# Editing an antibody Fv against a HicB-like antitoxin

The target was a HicB-like antitoxin domain-containing protein from an unclassified member of the Parcubacteria group. The binder was an antibody Fv with a heavy chain (HC) and a light chain (LC), each numbered sequentially. All structures and binding outcomes here were estimated by computation, and none has been measured.

Target sequence: MTRNIKVNKKIKMEVETLYGTFQVILEPEPDMGGYMVTVPKRPDVISWGKTQAHARRMAKEAIECSVEGEMLITFEKEGIVTIKKQRLSLA

Starting binder: VH: EVKLEESGGGLVQPGGSMKLSCAASGFTFSDAFMNWVRQSPEKGLEWVAEIRNKAKNYAIYYAESVKERFTILRDDSKSSVYLQMNSLRAEDTGIYYCSRRLVFLRGLLTHPLDVWGAGTTVTVSS VL: DIQMTQSPTSLSASVGETVTITCRTSENLTYFLTWYQQKQGKSPQVLVYNTLILADGVPSRFSGSGSGTQYSLKINSLQPEDFGTYYCQHYKDKQYTFGGGTKLEIK

Modelled complex:
């Protein structure tokens, strides 16, 4: 009889944002420590936090940034705005 | 204005040594992860090395092709990163770019090399 | 090590056309795929990061897509300033890997 029980270290939670509630998944991050955060419905949104609470806050900001970026692109295509270059900042 | 400027390239014989320098301005250098990337007509872009910041204990990573021959160094007081290259080979010939890794953008974890210098040319030739 | 195969190696297209550049990998990647544009005599510039996200100032005619082992950069309504060489790049396990590049020539 073979028994193999894999311990799933993924932590599922919901993150409330200005643009709705999103399921997120936290996993230990071996490179930087803390937790890597992924968003199943937005696979391009990847975040990180030192603690679970920090990861939740970073994920909220990351999701909102992604949604706002999509909105701005849509507005530009419709002629409502002209997108100007923004300076990127280091964390 | 965010800016990176490489120097120290030139002609060197196989087996020789060379040190490249990169001076940074326009951002908080001590917080950045810094990289070297090289480019040749035959191989295109090739990552060489990364050095992280103090918060990550100045961790260093190398491409396998340069491991144990190249040393990446940083001096935060001079806003500079360096590449000491030893035991040079013909395949090390190329343009060497200094670059900055963007780690976070508004909560997003990212890995692009978002700022590049103009590069310095290294030629390893008999 | 992850192998990155970029296709086509070169491409010639007219202004106004739509083109697609593909990057294939030997392993499933996560989301840390970046597209760079390099114009003749210049250093690379980020176009798309995390597979889908346009960098600041990049026109919306550029878009990224993909998952798993296949990723694409699409350029709608090609403009004269879009010619140059395009590279994909992946980050995994403290290593950066570039594709071989795609030279885009505009007629």
């Amino acid at each position: 009889m073979t028994r193999n029980i894999k311990v799933n270290k993924k932590i599922k939670m919901e993150v409330e944002t200005l643009y709705g509630t999103f399921q997120v998944i936290l996993e230990p991050e071996p490179d930087m420590g803390g937790y890597m955060v992924t968003v199943p419905k937005r696979p391009d949104v990847i975040s990180w936090g030192k603690t679970q609470a920090h990861a939740r806050r970073m994920a909220k900001e990351a999701i909102e940034c992604s949604v706002e970026g999509e909105m701005l692109i849509t507005f530009e295509k419709e002629g409502i705005v002209t997108i100007k270059k923004q300076r990127l900042s280091l964390a | 204005e965010v800016k990176l400027e490489e120097s120290g390239g030139g002609l060197v014989q196989p087996g020789g040594s060379m040190k490249l320098s990169c001076a940074a301005s326009g951002f908080t250098f001590s917080d950045a992860f810094m990289n070297w990337v090289r480019q040749s007509p035959e191989k295109g872009l090739e990552w060489v090395a990364e050095i992280r910041n103090k918060a990550k204990n100045y961790a260093i990573y190398y491409a396998e092709s340069v491991k144990e021959r190249f040393t990446i160094l940083r001096d935060d007081s001079k806003s500079s990163v360096y590449l000491q290259m030893n035991s040079l080979r013909a395949e090390d010939t190329g343009i060497y770019y200094c670059s900055r890794r963007l780690v976070f953008l508004r909560g997003l974890l990212t890995h692009p090399l978002d700022v590049w210098g103009a590069g310095t040319t290294v030629t390893v030739s008999s | 090590d992850i192998q990155m195969t970029q296709s086509p190696t070169s491409l010639s297209a007219s202004v106004g056309e739509t083109v697609t550049i593909t990057c294939r990998t030997s392993e499933n990647l996560t989301y840390f795929l970046t597209w760079y544009q390099q114009k003749q005599g210049k250093s690379p510039q980020v176009l798309v990061y995390n597979t889908l996200i346009l960098a600041d100032g990049v026109p919306s005619r550029f878009s990224g897509s993909g998952s798993g082992t296949q990723y694409s950069l699409k350029i709608n309504s090609l403009q004269p300033e879009d010619f140059g060489t395009y590279y994909c790049q992946h980050y995994k396990d403290k290593q950066y890997t570039f594709g071989g590049g795609t030279k885009l020539e505009i007629k």

The site on the target took in strand residues such as Ser47 and Trp48, helical residues between Met58 and Glu76, and loops around Asp31, Asp44 and Arg87. It mixed acidic side chains with hydrophobic ones.

## Design 1: HC F104P + LC T30S

HC Phe104 lay in CDR-H3 and LC Thr30 in CDR-L1. Neither had assignable contacts, because the starting binder could not be placed reliably on the target. The variant was predicted to bind worse. Its placement was just as uncertain, leaving no contacts to explain the drop, and the starting sequence was retained.

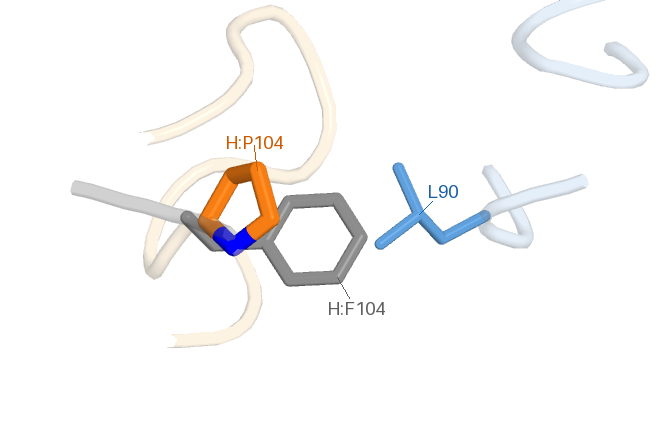
HC F104P near target Leu90, with the old binder laid onto the new pose; in close-ups the old side chain is gray, the new one orange and target residues blue. In every panel, a dashed line is a polar contact in that particular model; the text counts only contacts that most of the models share.

## Design 2: HC K56F

HC Lys56, in CDR-H2, likewise had no defined partner. With this edit, predicted binding was far up on the starting design. A credible complex emerged, with HC Phe56 resting against target Met32 and Trp48. An aromatic ring probably suited these nonpolar side chains better than a flexible, charged lysine. K56F was carried forward.

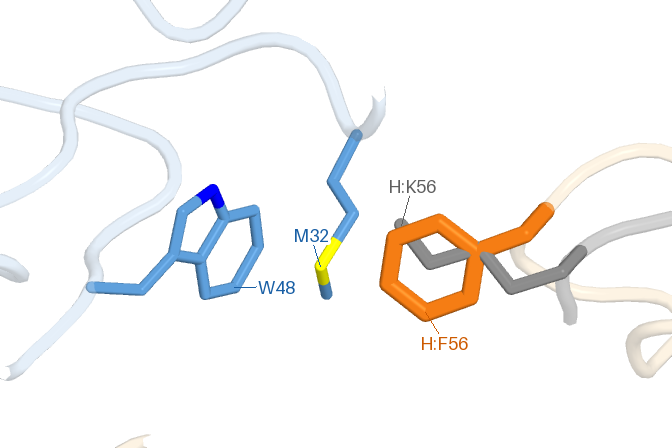
HC K56F beside target Met32 and Trp48.

## Design 3: HC F56N + HC L102P

HC Phe56 touched target Met32 and Trp48, while HC Leu102 in CDR-H3 had no regular partner. The variant was modelled as a much weaker binder than the best design so far, and it no longer settled into a reliable position. Losing the ring was a plausible cause, given Design 2, but proline could also have distorted CDR-H3. Both edits were dropped.

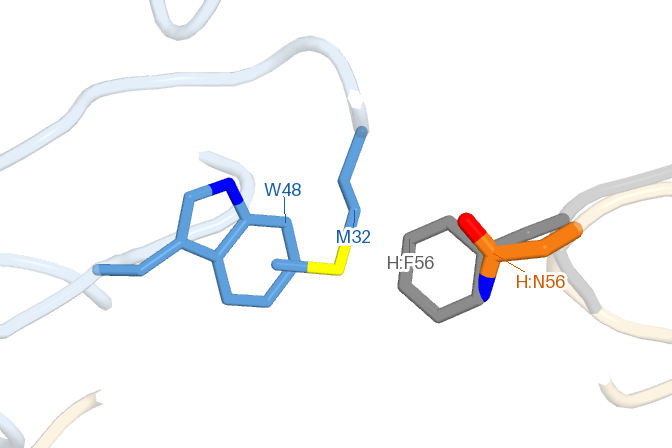
HC F56N with target Met32 and Trp48.

## Design 4: HC R100K + LC L52N

HC Arg100 in CDR-H3 made no consistent contact, and LC Leu52 in CDR-L2 leaned against target Asp44. Together the edits improved predicted affinity. HC Lys100 also lacked a partner, while LC Asn52 stayed against Asp44. An amide may be a better neighbor for a carboxylate than leucine is, although the two edits were never separated. Both were kept.

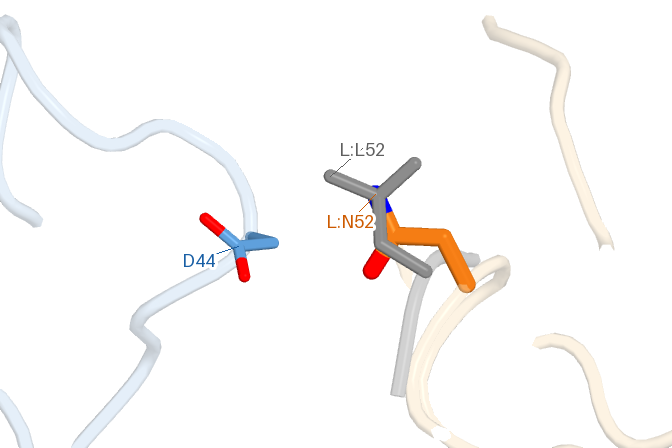
LC L52N next to target Asp44.

## Design 5: HC F104L + LC D56Q

HC Phe104 spanned target Met32, Trp48 and Met58, and LC Asp56 in CDR-L2 lay against target Arg87. Computed binding was diminished by the pair. HC Leu104 reached only Trp48 and Met58, and LC Gln56 had no lasting contact. The binder moved, with HC Val103 gaining Met32 and HC Leu109 losing it. Poorer coverage of the hydrophobic patch may have contributed. Design 4 remained the best design so far.

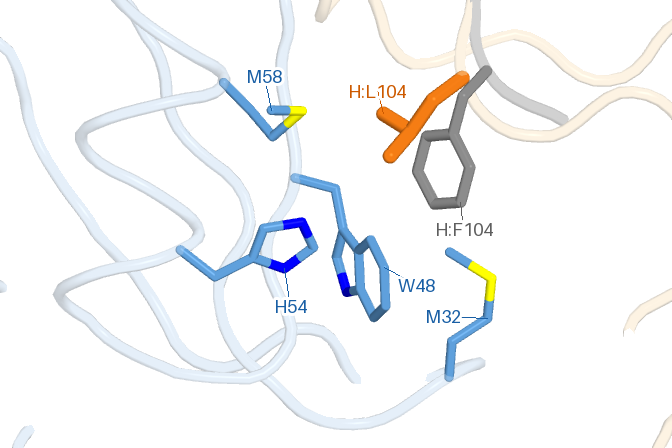
HC F104L among target Met32, Trp48, His54 and Met58.

## Design 6: HC R52N + HC L109Y

HC Arg52 in CDR-H2 held target Asp31 through a salt bridge and a hydrogen bond to its backbone. HC Leu109 in CDR-H3 touched target Met32, Ile46, Ser47 and Trp48, with a backbone-to-backbone hydrogen bond to Ile46. With both edits in place, the binder was expected to bind more loosely.

HC Tyr109 preserved those contacts and added target Met36, but HC Asn52 let go of Asp31. Salt bridges formed from HC Arg106 to target Glu61 and from LC Lys94 to Asp31, while HC Phe104 lost Met32 and LC Tyr91 lost its hydrogen bond to Asp31. The new contacts probably failed to repay the losses, including the arginine's double hold. Neither edit was kept.

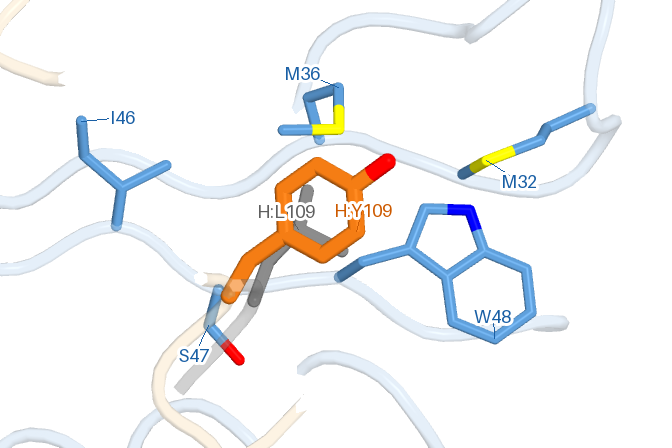
HC L109Y with target Met32, Met36, Ile46, Ser47 and Trp48.

## Design 7: HC F104L

This time only HC Phe104, the ring against target Met32, Trp48 and Met58, was changed. The variant was predicted to bind far worse. Leucine again missed Met32, and the binder repositioned, gaining a salt bridge from LC Lys94 to target Asp31. Hydrophobicity alone was apparently insufficient without the ring's breadth. The loss exceeded that of Design 5, suggesting that LC D56Q had cushioned it there. The edit was discarded.

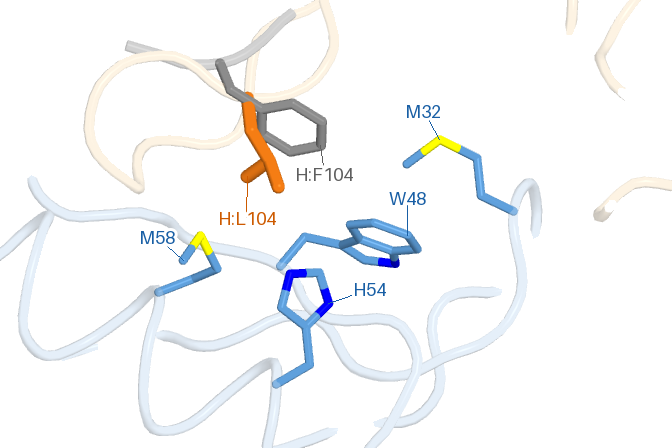
HC F104L as a single edit, with target Met32, Trp48, His54 and Met58.

## Design 8: HC F104V

The same three-way contact of HC Phe104 was probed with valine. Predicted binding was far down on the best design so far. HC Val104 only grazed target Trp48 and Met58. In the altered complex HC Val103 picked up target Met32, but HC Leu109 lost it, and HC Arg106 lost its salt bridge to target Glu68. The short side chain probably left the patch underfilled. Phenylalanine stayed.

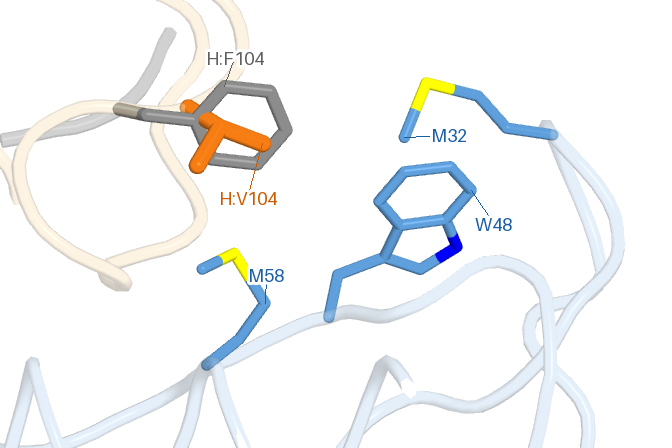
HC F104V with target Met32, Trp48 and Met58.

## Design 9: HC R52D + HC F56Y

HC Arg52 paired with target Asp31, and HC Phe56 covered target Met32 and Trp48. The variant was computed to be a much weaker binder than the best design so far, and no dependable placement was found. Aspartate facing Asp31 would turn attraction into repulsion, a likely cause, though the tyrosine hydroxyl could not be cleared of blame. Both edits were set aside.

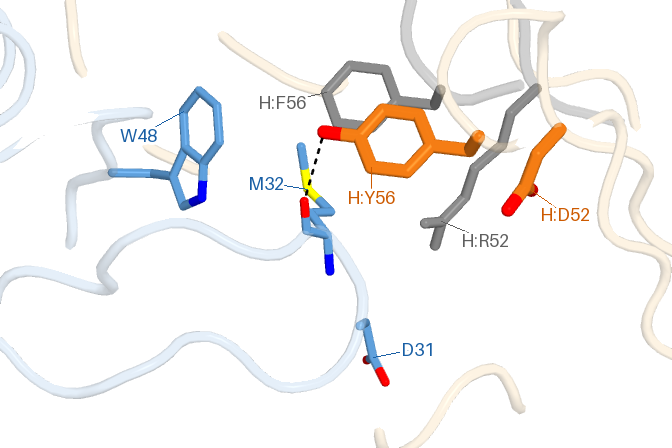
HC R52D + HC F56Y with target Asp31, Met32 and Trp48.

## Design 10: HC L105N + LC D56Q

HC Leu105 in CDR-H3 had no persistent partner, and LC Asp56 touched target Arg87. The pair improved modelled affinity. HC Asn105 also stayed free, while LC Gln56 now met target Leu88. The binder adjusted its position, and LC Asn52 gained a hydrogen bond to target Asp44. A neutral glutamine may suit this spot, as comparing Designs 5 and 7 hinted, but the share due to L105N was unknown. Both were carried forward.

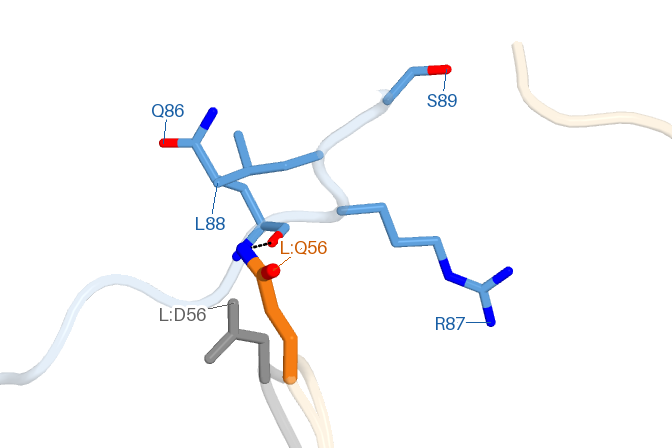
LC D56Q alongside target Gln86, Arg87, Leu88 and Ser89.

## Design 11: HC V103P

HC Val103, in CDR-H3, now sat against target Met32. Predicted binding was greatly diminished by the edit. HC Pro103 had no stable contact, and the complex rearranged: HC Phe33 met Met32, and HC Pro112 and Asp114 met target Leu90. LC Tyr31 lost target Ile46, and the hydrogen bond from LC Asn52 to target Asp44 disappeared. Proline restricts the backbone and may have bent the loop unfavorably. Valine was retained.

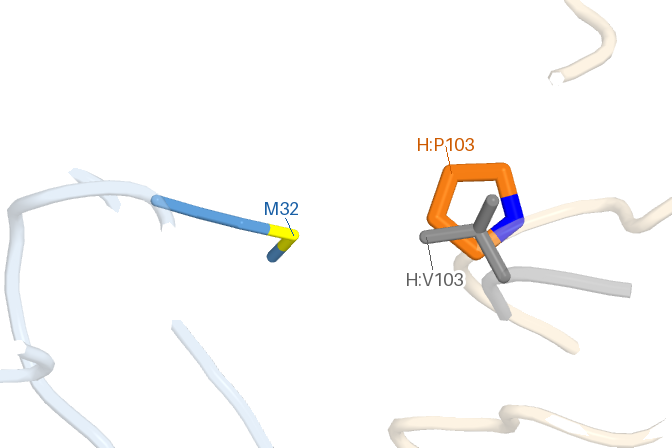
HC V103P near target Met32.

## Design 12: HC V103P + HC F104L

Both original residues touched target Met32, with HC Phe104 also reaching Trp48 and Met58. After the double edit, the binder was expected to bind far more loosely. HC Pro103 did touch Met32 here, pointing to loop shape rather than that contact as proline's problem, while HC Leu104 again missed it.

The binder moved, bringing LC Leu54 to target Ile73 and forming a backbone hydrogen bond between LC Ser60 and target Glu76. However, LC Tyr31 lost target Asp44, and LC Lys39 approached the like-charged target Lys85. Design 10 remained the best design so far.

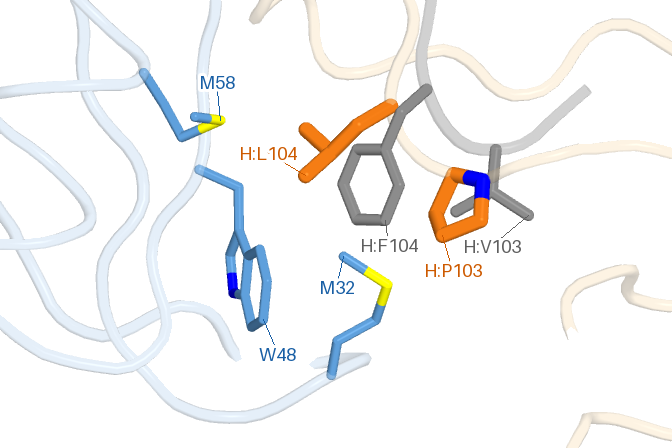
HC V103P + HC F104L with target Met32, Trp48 and Met58.

## Design 13: LC T51N

LC Thr51, in CDR-L2, had no regular contact with the target. The variant was predicted to bind better. LC Asn51 only brushed target Asp44, but its neighbors changed partners. LC Tyr31 gave up target Pro43, Asp44 and Ile46 for a hydrogen bond to Glu29, LC Phe32 came against Asp44, and LC Tyr91 settled against target Asp31. The benefit was therefore probably indirect. T51N was kept.

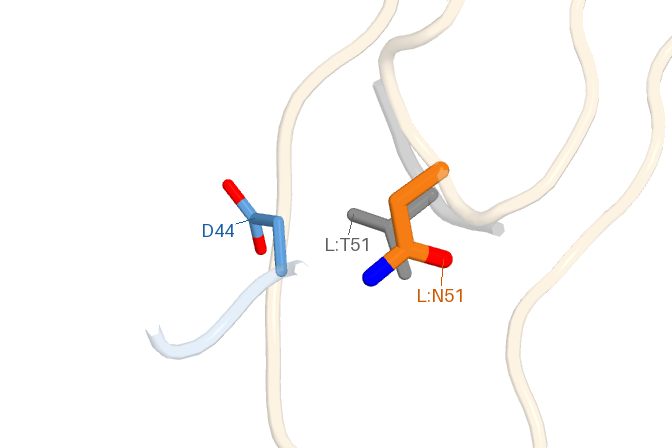
LC T51N beside target Asp44.

## Design 14: HC F104Y + LC L54V

HC Phe104 still bridged target Met32, Trp48 and Met58, and LC Leu54 in CDR-L2 skimmed target Ile73. Computed binding was down on the best design so far. HC Tyr104 kept Trp48 and Met58 but lost Met32, and LC Val54 had no partner, although HC Arg101 gained a salt bridge to target Asp31. The hydroxyl may have displaced the ring, but the shorter LC side chain could also have contributed. Neither edit was adopted.

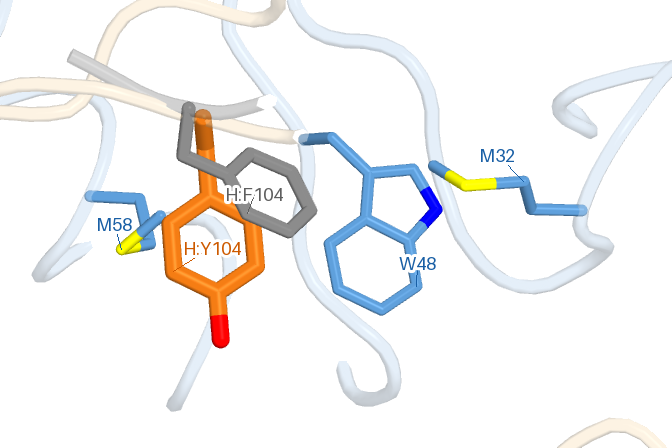
HC F104Y with target Met32, Trp48 and Met58.

## Design 15: HC R106G + HC G107K

In CDR-H3, HC Arg106 lay along target Glu61 and Cys65, made a backbone-to-backbone hydrogen bond with Ala62 and formed a salt bridge with Glu68. The backbone of HC Gly107 was hydrogen-bonded to target Ser47. The variant was modelled as a much weaker binder, with no trustworthy position on the target. Removing arginine probably released the helix, and lysine may not have fitted where glycine had. Both edits were dropped.

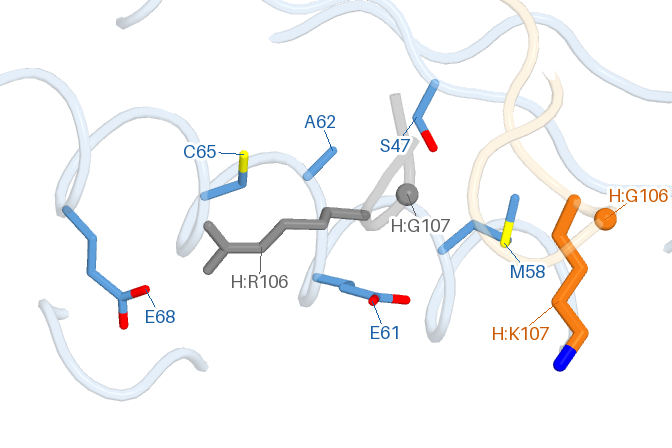
HC R106G + HC G107K laid onto the earlier design's pose, with target Ser47, Met58, Glu61, Ala62, Cys65 and Glu68.

## The final design

Design 13 was the best overall, carrying HC K56F + R100K + L105N and LC T51N + L52N + D56Q. It was predicted to bind far better than the start, with a confidently modelled interface.

Final binder: VH: EVKLEESGGGLVQPGGSMKLSCAASGFTFSDAFMNWVRQSPEKGLEWVAEIRNKAFNYAIYYAESVKERFTILRDDSKSSVYLQMNSLRAEDTGIYYCSKRLVFNRGLLTHPLDVWGAGTTVTVSS VL: DIQMTQSPTSLSASVGETVTITCRTSENLTYFLTWYQQKQGKSPQVLVYNNNILAQGVPSRFSGSGSGTQYSLKINSLQPEDFGTYYCQHYKDKQYTFGGGTKLEIK

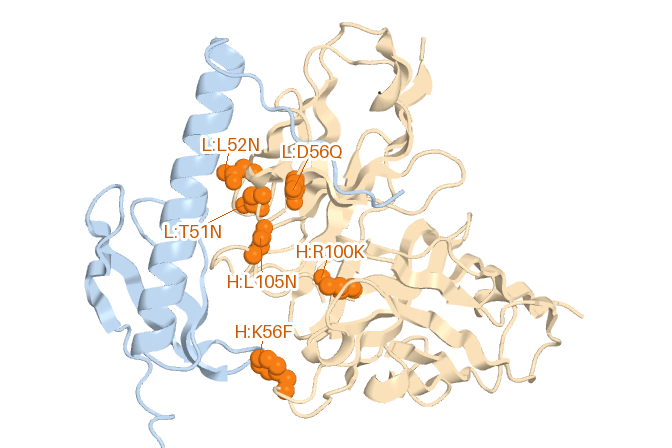
The whole final complex, with the target pale blue, the binder pale orange and side chains that differ from the start as orange spheres.

## What this target wants from a binder

The predictions favored hydrophobic cover over target Met32, Trp48 and Met58. Phenylalanine at HC 56 and HC 104 had the clearest support from single edits, with HC Val103 and Leu109 completing the cover. CDR-H3 also made backbone hydrogen bonds through HC Arg106, Gly107 and Leu109, while HC Leu108 touched target Val45 and Ala62.

Around that core, the models favored arginine at HC 52 for target Asp31 and at HC 106 for target Glu68, though both were tested only in paired edits. The light chain supplied neutral polar side chains: asparagines at LC 51 and 52 near target Asp44, glutamine at LC 56 beside target Leu88, and hydrogen bonds from LC Tyr31, Ser60 and Tyr91 to target Glu29, Glu76 and Asp31, respectively.

The predictions argued against smaller side chains at HC 104 and proline at HC 103. Less directly, they disfavored removing either arginine, placing an acid opposite target Asp31, or enlarging HC Gly107. New contacts elsewhere did not rescue the predicted binding of designs that disturbed these positions.